# Tuning a minibinder against a Rhodospirillales glycosyltransferase

The target is a glycosyltransferase from Rhodospirillales.

Target sequence: MQPGLHVFADEGQPDQRPFDVAVVMPSLLRPTLVRALRSVFAQTGDLRVQVMIGVDCLPSGDGAPEDVDALIVEACASRPPGWVVEVLWPGYSTSQRHGGFGRAMDGGVLRSVLSQLSNAPRVAYLDDDNWWSSDHLSSLLQAIDGEDWAWSGRWFIHPQTMKPICEDLWESVGIGGGVFRERFGGFVDPNCLMIDRVRIPEVLDLWNRPLPGDESQMSADRSVFNLLKGRPGRPTGQYSAWYVVRETDGMHPFRLRAMGEAWEKAGQGD

Starting binder: MKKLDWEAIEKYIVYVINKYNEDGEKLTLSEAFEIVKEHFGLTDDDPEYQLDKLFYIVMQLYFMYADDDNLNV

Folding the sequences together gives this model.
Amino acid sequence: MQPGLHVFADEGQPDQRPFDVAVVMPSLLRPTLVRALRSVFAQTGDLRVQVMIGVDCLPSGDGAPEDVDALIVEACASRPPGWVVEVLWPGYSTSQRHGGFGRAMDGGVLRSVLSQLSNAPRVAYLDDDNWWSSDHLSSLLQAIDGEDWAWSGRWFIHPQTMKPICEDLWESVGIGGGVFRERFGGFVDPNCLMIDRVRIPEVLDLWNRPLPGDESQMSADRSVFNLLKGRPGRPTGQYSAWYVVRETDGMHPFRLRAMGEAWEKAGQGD
Amino acid sequence: MKKLDWEAIEKYIVYVINKYNEDGEKLTLSEAFEIVKEHFGLTDDDPEYQLDKLFYIVMQLYFMYADDDNLNV
């Protein structure tokens, strides 16, 4: 596979009806994409989904993906009938860190562009190293009915063993909760969101708008949450996102204390 | 707009937290943030992102260094 737009759909005449939901995935085409996409294709609820993958890397050189054709064949093998997978690969990085012009360093340029291009009234987000339980989209679609947005909880997953550690009770807990309550009014991780892009179209640009003065330029997710927290929204009550912990995360010391023995138990090889 | 010495700020945060631990006194996250903010002459009129960055750093160091007795106050 080379840079360009690639479409994976059923044979025959295109079905041009709107999808029930679009799933937007920024990706570096890492092998974990297979698990992420399989979890999307395993969603229940008689849905028709538009899967939109934005590739934010060079096709060759250091950090370039390997064996892309085999990866995509494996990842798309379980695509349901009537679903569409679109891969947008510009052939360069959109990040200012890597010579691009996008302000967001967290894949937010591609989240913004693909959200705008979606042919669905609702948009959900999934990173290529995380995945979902089978009821994730259906529970969000139920929760978002009559609201501007909805959110799920998430499980923390151990980065070495891929075993579940515990539910996230502290960070991505919605409006007015958790450790971000007093200063930021809460938080919801992008992997947990569903947005009604018809009701609040202005949110889609915020994926490329890190907070002013943020030297890391990784805070576009906070910009999005800052808009959403003032809008009608509803939790699913389900912990349906599976979030792989990164030991280099600035929150890692807190996570270790909060998780306690659960971290050590999940870290055991068996 | 103030130039902040973040290395000095981090050292002071750790000092405050350890002082309360050694004295056996309760210290909440909100109290730690306000103590550090006041010490470096910051107010709510300072740029919001600068105050947000300060809060993140205080929070991270508070959860790293505060005694377990303080974490739920």

Every structure and binding outcome here is a computed prediction, and nothing was measured.

## Round 1

In the starting binder, Q60 in helix 3 hydrogen-bonds to the backbone of target G250, while L29 in helix 2 and V73 in the tail make no steady contact. What does L29→F + Q60→R + V73→F do?

Prediction: The variant ranks far better and becomes the best design so far. F73 packs against target F254, R257 and A258, R60 rests on target P253, and F29 stays off the interface. An aromatic anchor for the tail may explain the gain, though no mutation is tested alone.

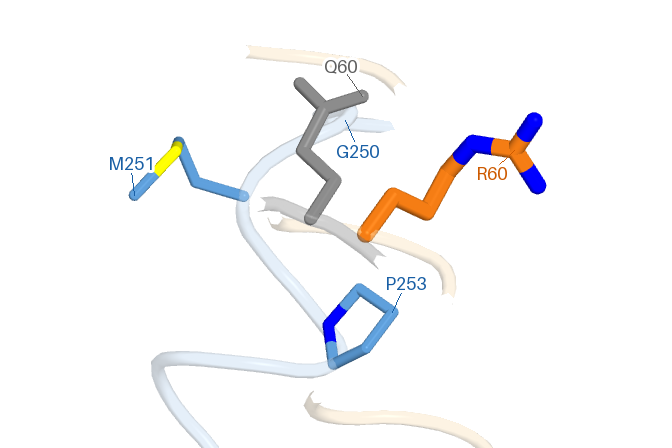
Q60→R near target G250, M251 and P253, with the old side chain gray, the new one orange and target residues blue. Each close-up shows one of several predicted models, with close polar atoms joined by dashes; some don't hold up in repeat predictions, and the text doesn't count them.

## Round 2

In binder helix 3, E48 forms a salt bridge with target R183, and M59 touches target V179, M251 and F254. Loop residue D67 grazes target R257. How does E48→Y + M59→S + D67→Q fare?

Prediction: It ranks far worse, with no reliable binding pose, and is dropped. Losing a charge pair, hydrophobic bulk or both could be responsible.

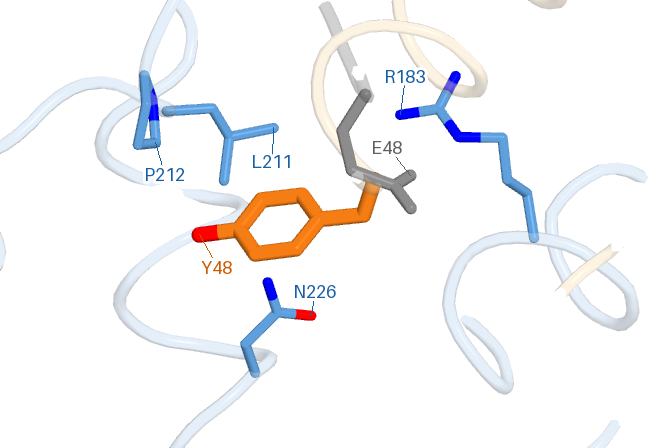
E48→Y beside target R183, L211, P212 and N226.

## Round 3

Binder S30 in helix 2 hydrogen-bonds to target E182. In helix 3, Y56 lies against target F180, F184 and M251, with M59 on the adjoining hydrophobic patch. What follows from S30→Y + Y56→D + M59→L?

Prediction: A much weaker binder is expected, and no convincing complex forms, so the set is discarded. Aspartate among nonpolar side chains is a plausible culprit, since burying a charge is costly.

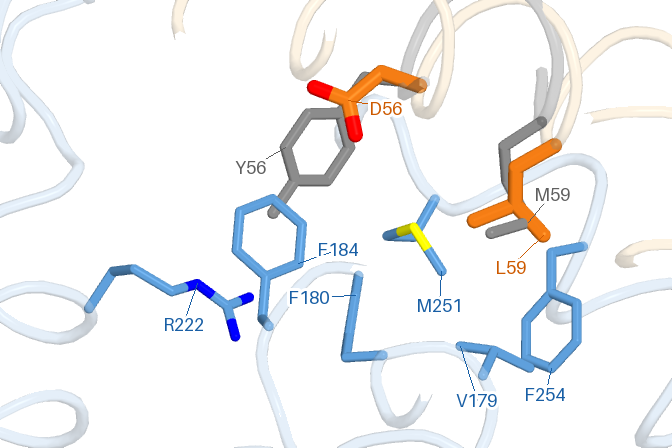
M59→L and Y56→D among target V179, F180, F184, M251 and F254.

## Round 4

In binder helix 3, F55 contacts target F180, R183 and F184, and F63 contacts target P253, F254 and R257. Loop residue A66 makes a backbone hydrogen bond with that arginine. What about F55→L + F63→E + A66→F?

Prediction: These mutations are predicted to destabilize the complex severely and are not kept. The pose becomes uncertain, perhaps because aromatic packing is lost in both halves of the site.

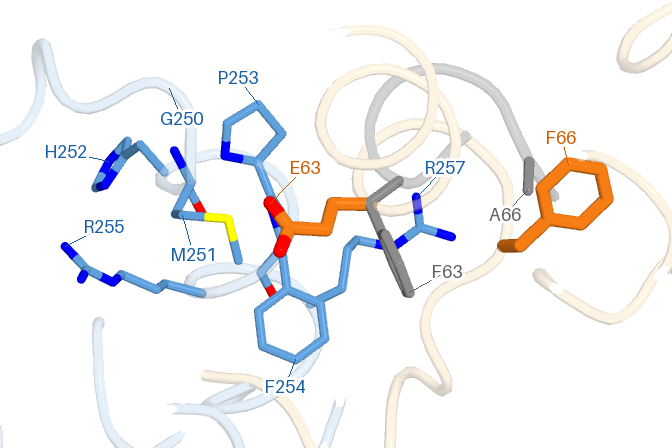
F63→E and A66→F near target P253, F254 and R257, with the variant overlaid on the earlier pose.

## Round 5

Binder M64, late in helix 3, leans on target P253. How does M64→F compare?

Prediction: It ranks far worse and cannot be placed with confidence, so methionine stays. A rigid ring may not fit where a flexible chain does.

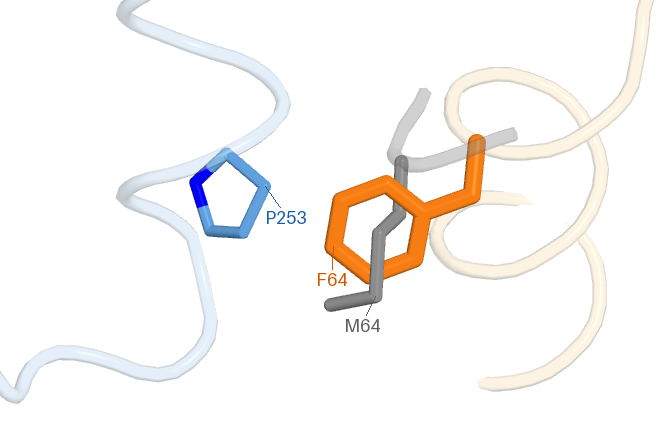
M64→F next to target P253.

## Round 6

Binder L51 in helix 3 sits against target R183. What is the effect of L51→W?

Prediction: The variant is expected to bind much more weakly and is set aside. No dependable pose emerges, suggesting that tryptophan is too bulky here.

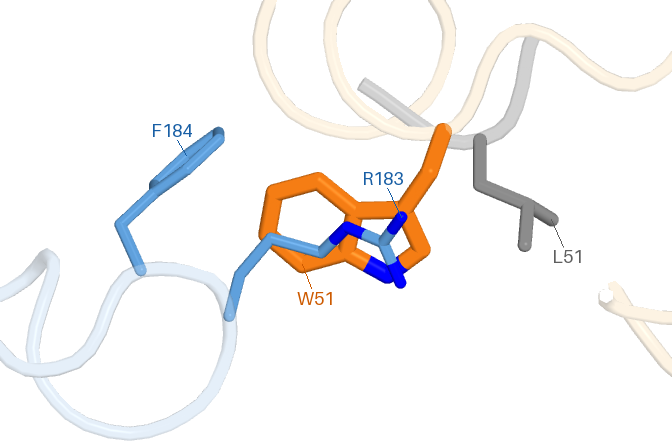
L51→W near target R183 and F184, superimposed on the earlier pose.

## Round 7

Binder K53 in helix 3 brushes target E215, F63 covers target P253, F254 and R257, and A66 hydrogen-bonds to that arginine. Where does K53→V + F63→W + A66→Q rank?

Prediction: Far worse, without a trustworthy pose, and none of it is retained. Tryptophan could crowd its patch, and valine removes a charge near a glutamate, but these effects cannot be separated.

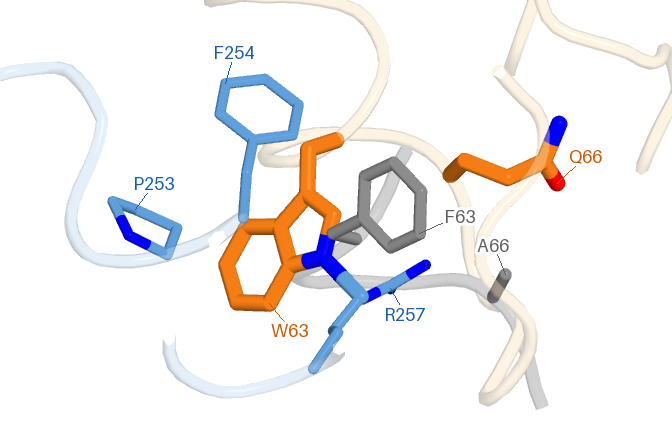
F63→W and A66→Q by target P253, F254 and R257.

## Round 8

Binder Y49, early in helix 3, rests on target G213. What happens with Y49→K?

Prediction: A far weaker binder is expected, so tyrosine remains. K49 still reaches target G213 and also touches P212, so the contacts do not explain the drop. A flat ring may cover this loop better than a flexible, charged chain.

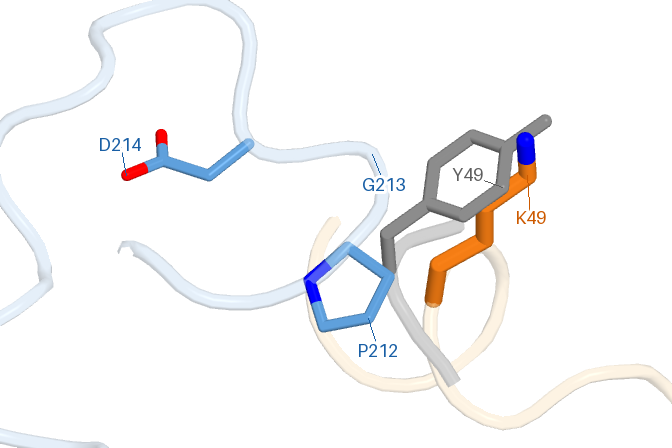
Y49→K against target P212, G213 and D214.

## Round 9

Binder M59 in helix 3 meets target V179, M251 and F254. How does M59→L do by itself?

Prediction: It ranks better and joins the round 1 mutations in the best design so far. L59 keeps target V179 and M251 but loses F254. Leucine's lower flexibility and strong helix preference may outweigh that loss. The result also points to S30→Y or Y56→D as the trouble in round 3.

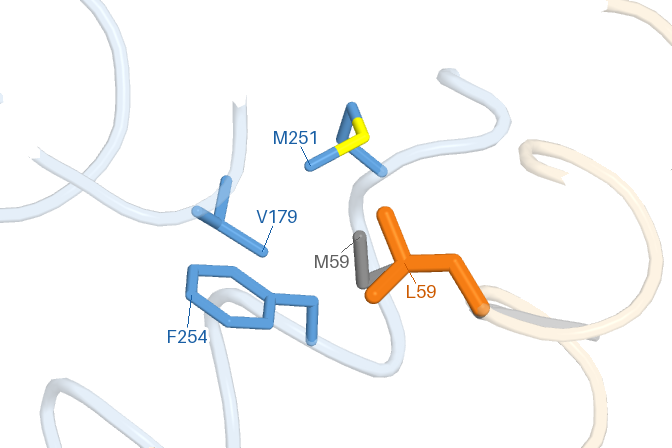
M59→L amid target V179, M251 and F254.

## Round 10

In binder helix 3, Y49 touches target P212 and G213, and R60 touches target G250 and P253. The tail's F73 lies on target F254, R257 and A258. What comes of Y49→I + R60→L + F73→M?

Prediction: The combination is predicted to destabilize the complex greatly and is rejected. Its placement is unclear, possibly because rings are removed at both ends of the interface.

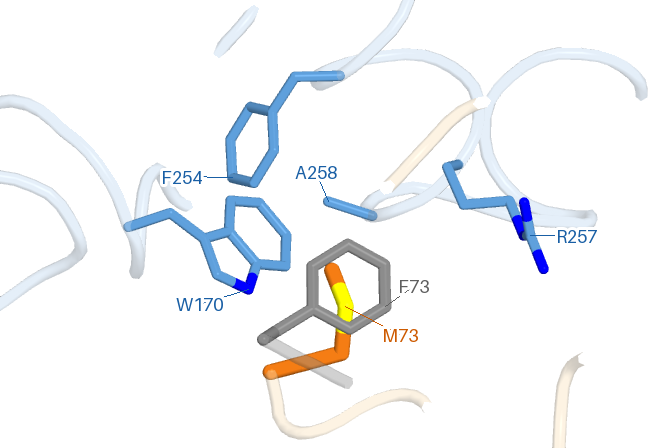
F73→M near target W170, F254, R257 and A258.

## Round 11

Binder E48 pairs with target R183, L59 contacts target V179 and M251, and F73 sits on target F254, R257 and A258. How does E48→D + L59→Y + F73→L rank?

Prediction: It ranks far worse and goes no further. D48 keeps the salt bridge but loses a backbone hydrogen bond, Y59 adds target F254, and L73 gives up target A258. Binder S30 also loses its bond to target E182. The larger tyrosine may shift the helix, though any of these mutations could contribute.

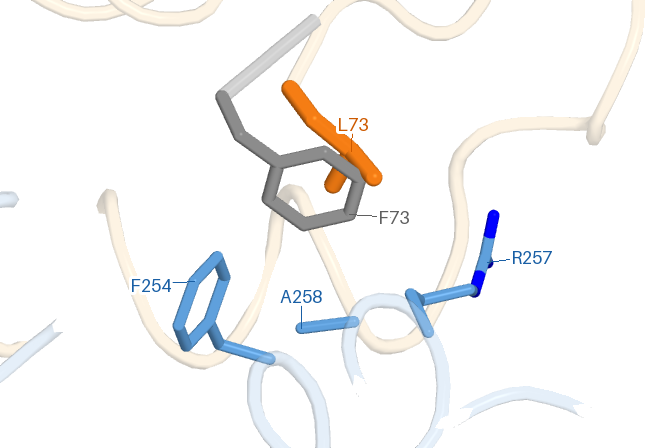
F73→L alongside target F254, R257 and A258.

## Round 12

Binder D52 in helix 3 forms a salt bridge with target R183 and touches target F184. What does D52→S change?

Prediction: Much weaker binding is expected, and aspartate stays. S52 still touches target F184, but neither it nor binder E48 forms a salt bridge with R183. That arginine instead pairs with binder D44, packs against F33 and comes near the like-charged K37. D52 probably holds it in a favorable position.

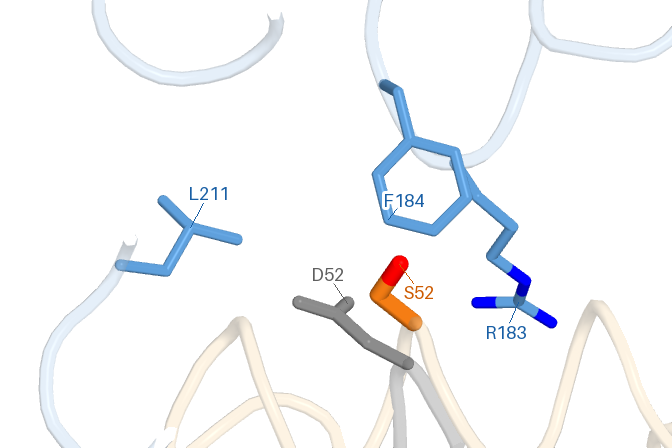
D52→S with target R183, F184 and L211.

## Round 13

Binder F55 in helix 3 packs against target F180, R183 and F184. In the tail, D68 pairs with target R257, and F73 lies on target F254, R257 and A258. What results from F55→Y + D68→Y + F73→I?

Prediction: The variant ranks far worse and is abandoned. Y55 hydrogen-bonds to the backbone of target V179 but leaves F180. Y68 trades the salt bridge for a backbone hydrogen bond, and I73 touches target V179 and F254. The new bonds apparently cannot offset the altered packing and lost charge pair.

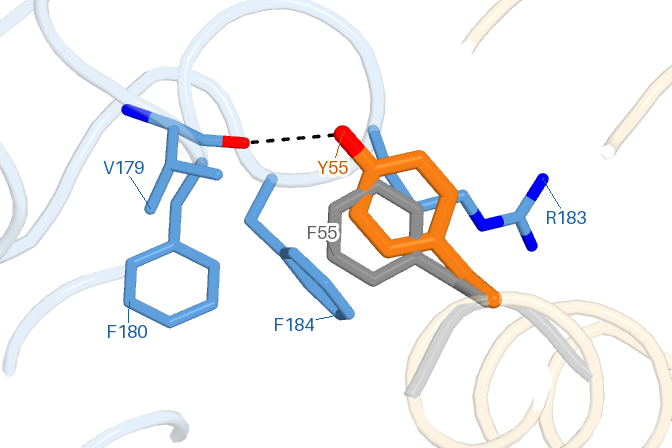
F55→Y among target V179, F180, R183 and F184.

## Round 14

Binder L51 in helix 3 contacts target R183. How does L51→I fare?

Prediction: It ranks about the same, and leucine is kept. I51 makes the same contact. Together with round 6, this suggests that size matters more here than branching.

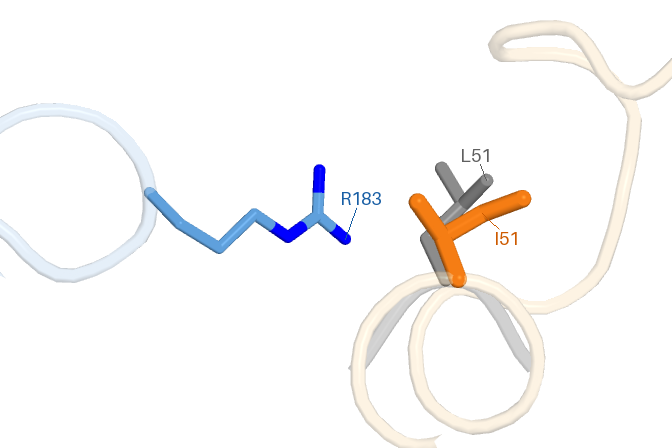
L51→I beside target R183.

## Round 15

In binder helix 3, K53 now forms a salt bridge with target E215, M64 touches target P253, and Y65 skims target R257. What about K53→H + M64→F + Y65→K?

Prediction: The set is predicted to destabilize the complex sharply, leaves no credible pose and is dropped. M64→F did the same alone and may suffice, though histidine probably weakens the charge pair too.

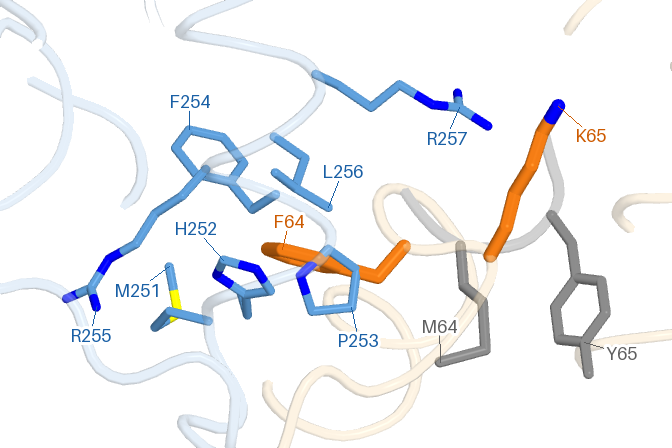
M64→F and Y65→K near target P253, F254 and R257, laid over the earlier pose.

## Round 16

Binder F63 in helix 3 covers target P253, F254 and R257. In the following loop, A66 makes a backbone hydrogen bond with target R257, and D69 has no steady contact. What does F63→Y + A66→S + D69→P do?

Prediction: A stronger binder is expected, and these mutations are adopted. Y63 and S66 preserve the old contacts, while P69 packs on target R257. Binder L71 gains target A258, and F73 moves from target R257 toward G178 and V179. Binder D68 loses its salt bridge, and L59 loses target V179. Proline may stiffen the tail in a useful shape, but its contribution is not isolated.

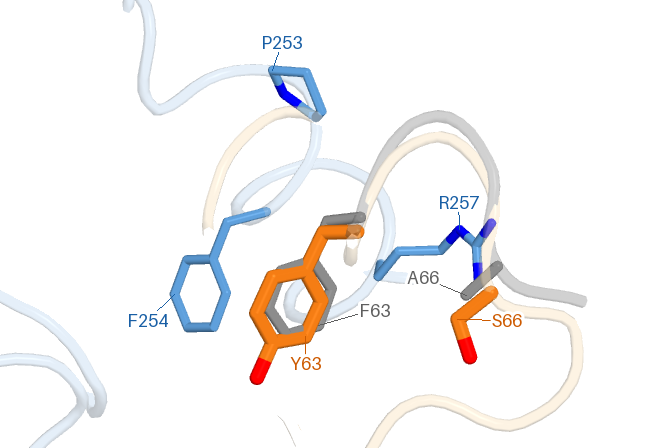
F63→Y and A66→S against target P253, F254 and R257.

## What this target wants

The best design overall combines the mutations from rounds 1, 9 and 16. It ranks far better than the start and has a confidently predicted interface.

Final binder: MKKLDWEAIEKYIVYVINKYNEDGEKLTFSEAFEIVKEHFGLTDDDPEYQLDKLFYIVLRLYYMYSDDPNLNF

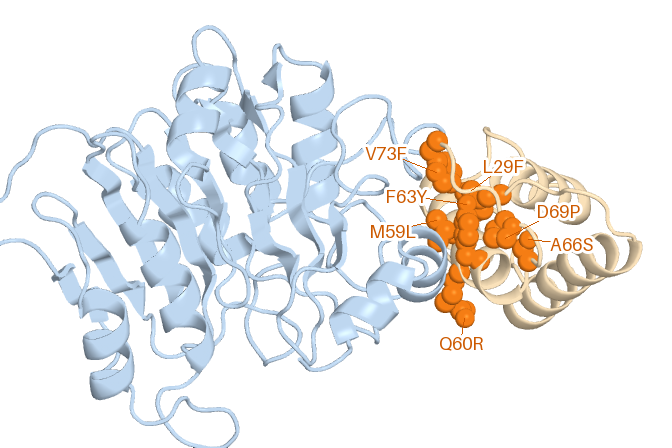
The final complex, with the target pale blue, the binder pale orange and side chains that differ from the start as orange spheres.

The predictions favor a hydrophobic face on binder helix 3: F55 and Y56 against target F180 and F184, leucine at 59 against target M251 and F254, and tyrosine or phenylalanine at 63 over target P253, F254 and R257. In the tail, they favor F73 on target F254, with P69 and L71 around R257. Much of this evidence comes from combined mutations.

Around that face, they favor acidic binder residues, D52 especially and also E48, for target R183. Binder K53 pairs with target E215, and S30 hydrogen-bonds to target E182. Single mutations support tyrosine at binder position 49, a medium-sized aliphatic side chain at 51 and methionine at 64.

They argue against bulky rings at binder positions 51 and 64, lysine at 49 and removing the charge at 52. Less certainly, they disfavor small polar or acidic residues on the hydrophobic face and replacing the ring at 73.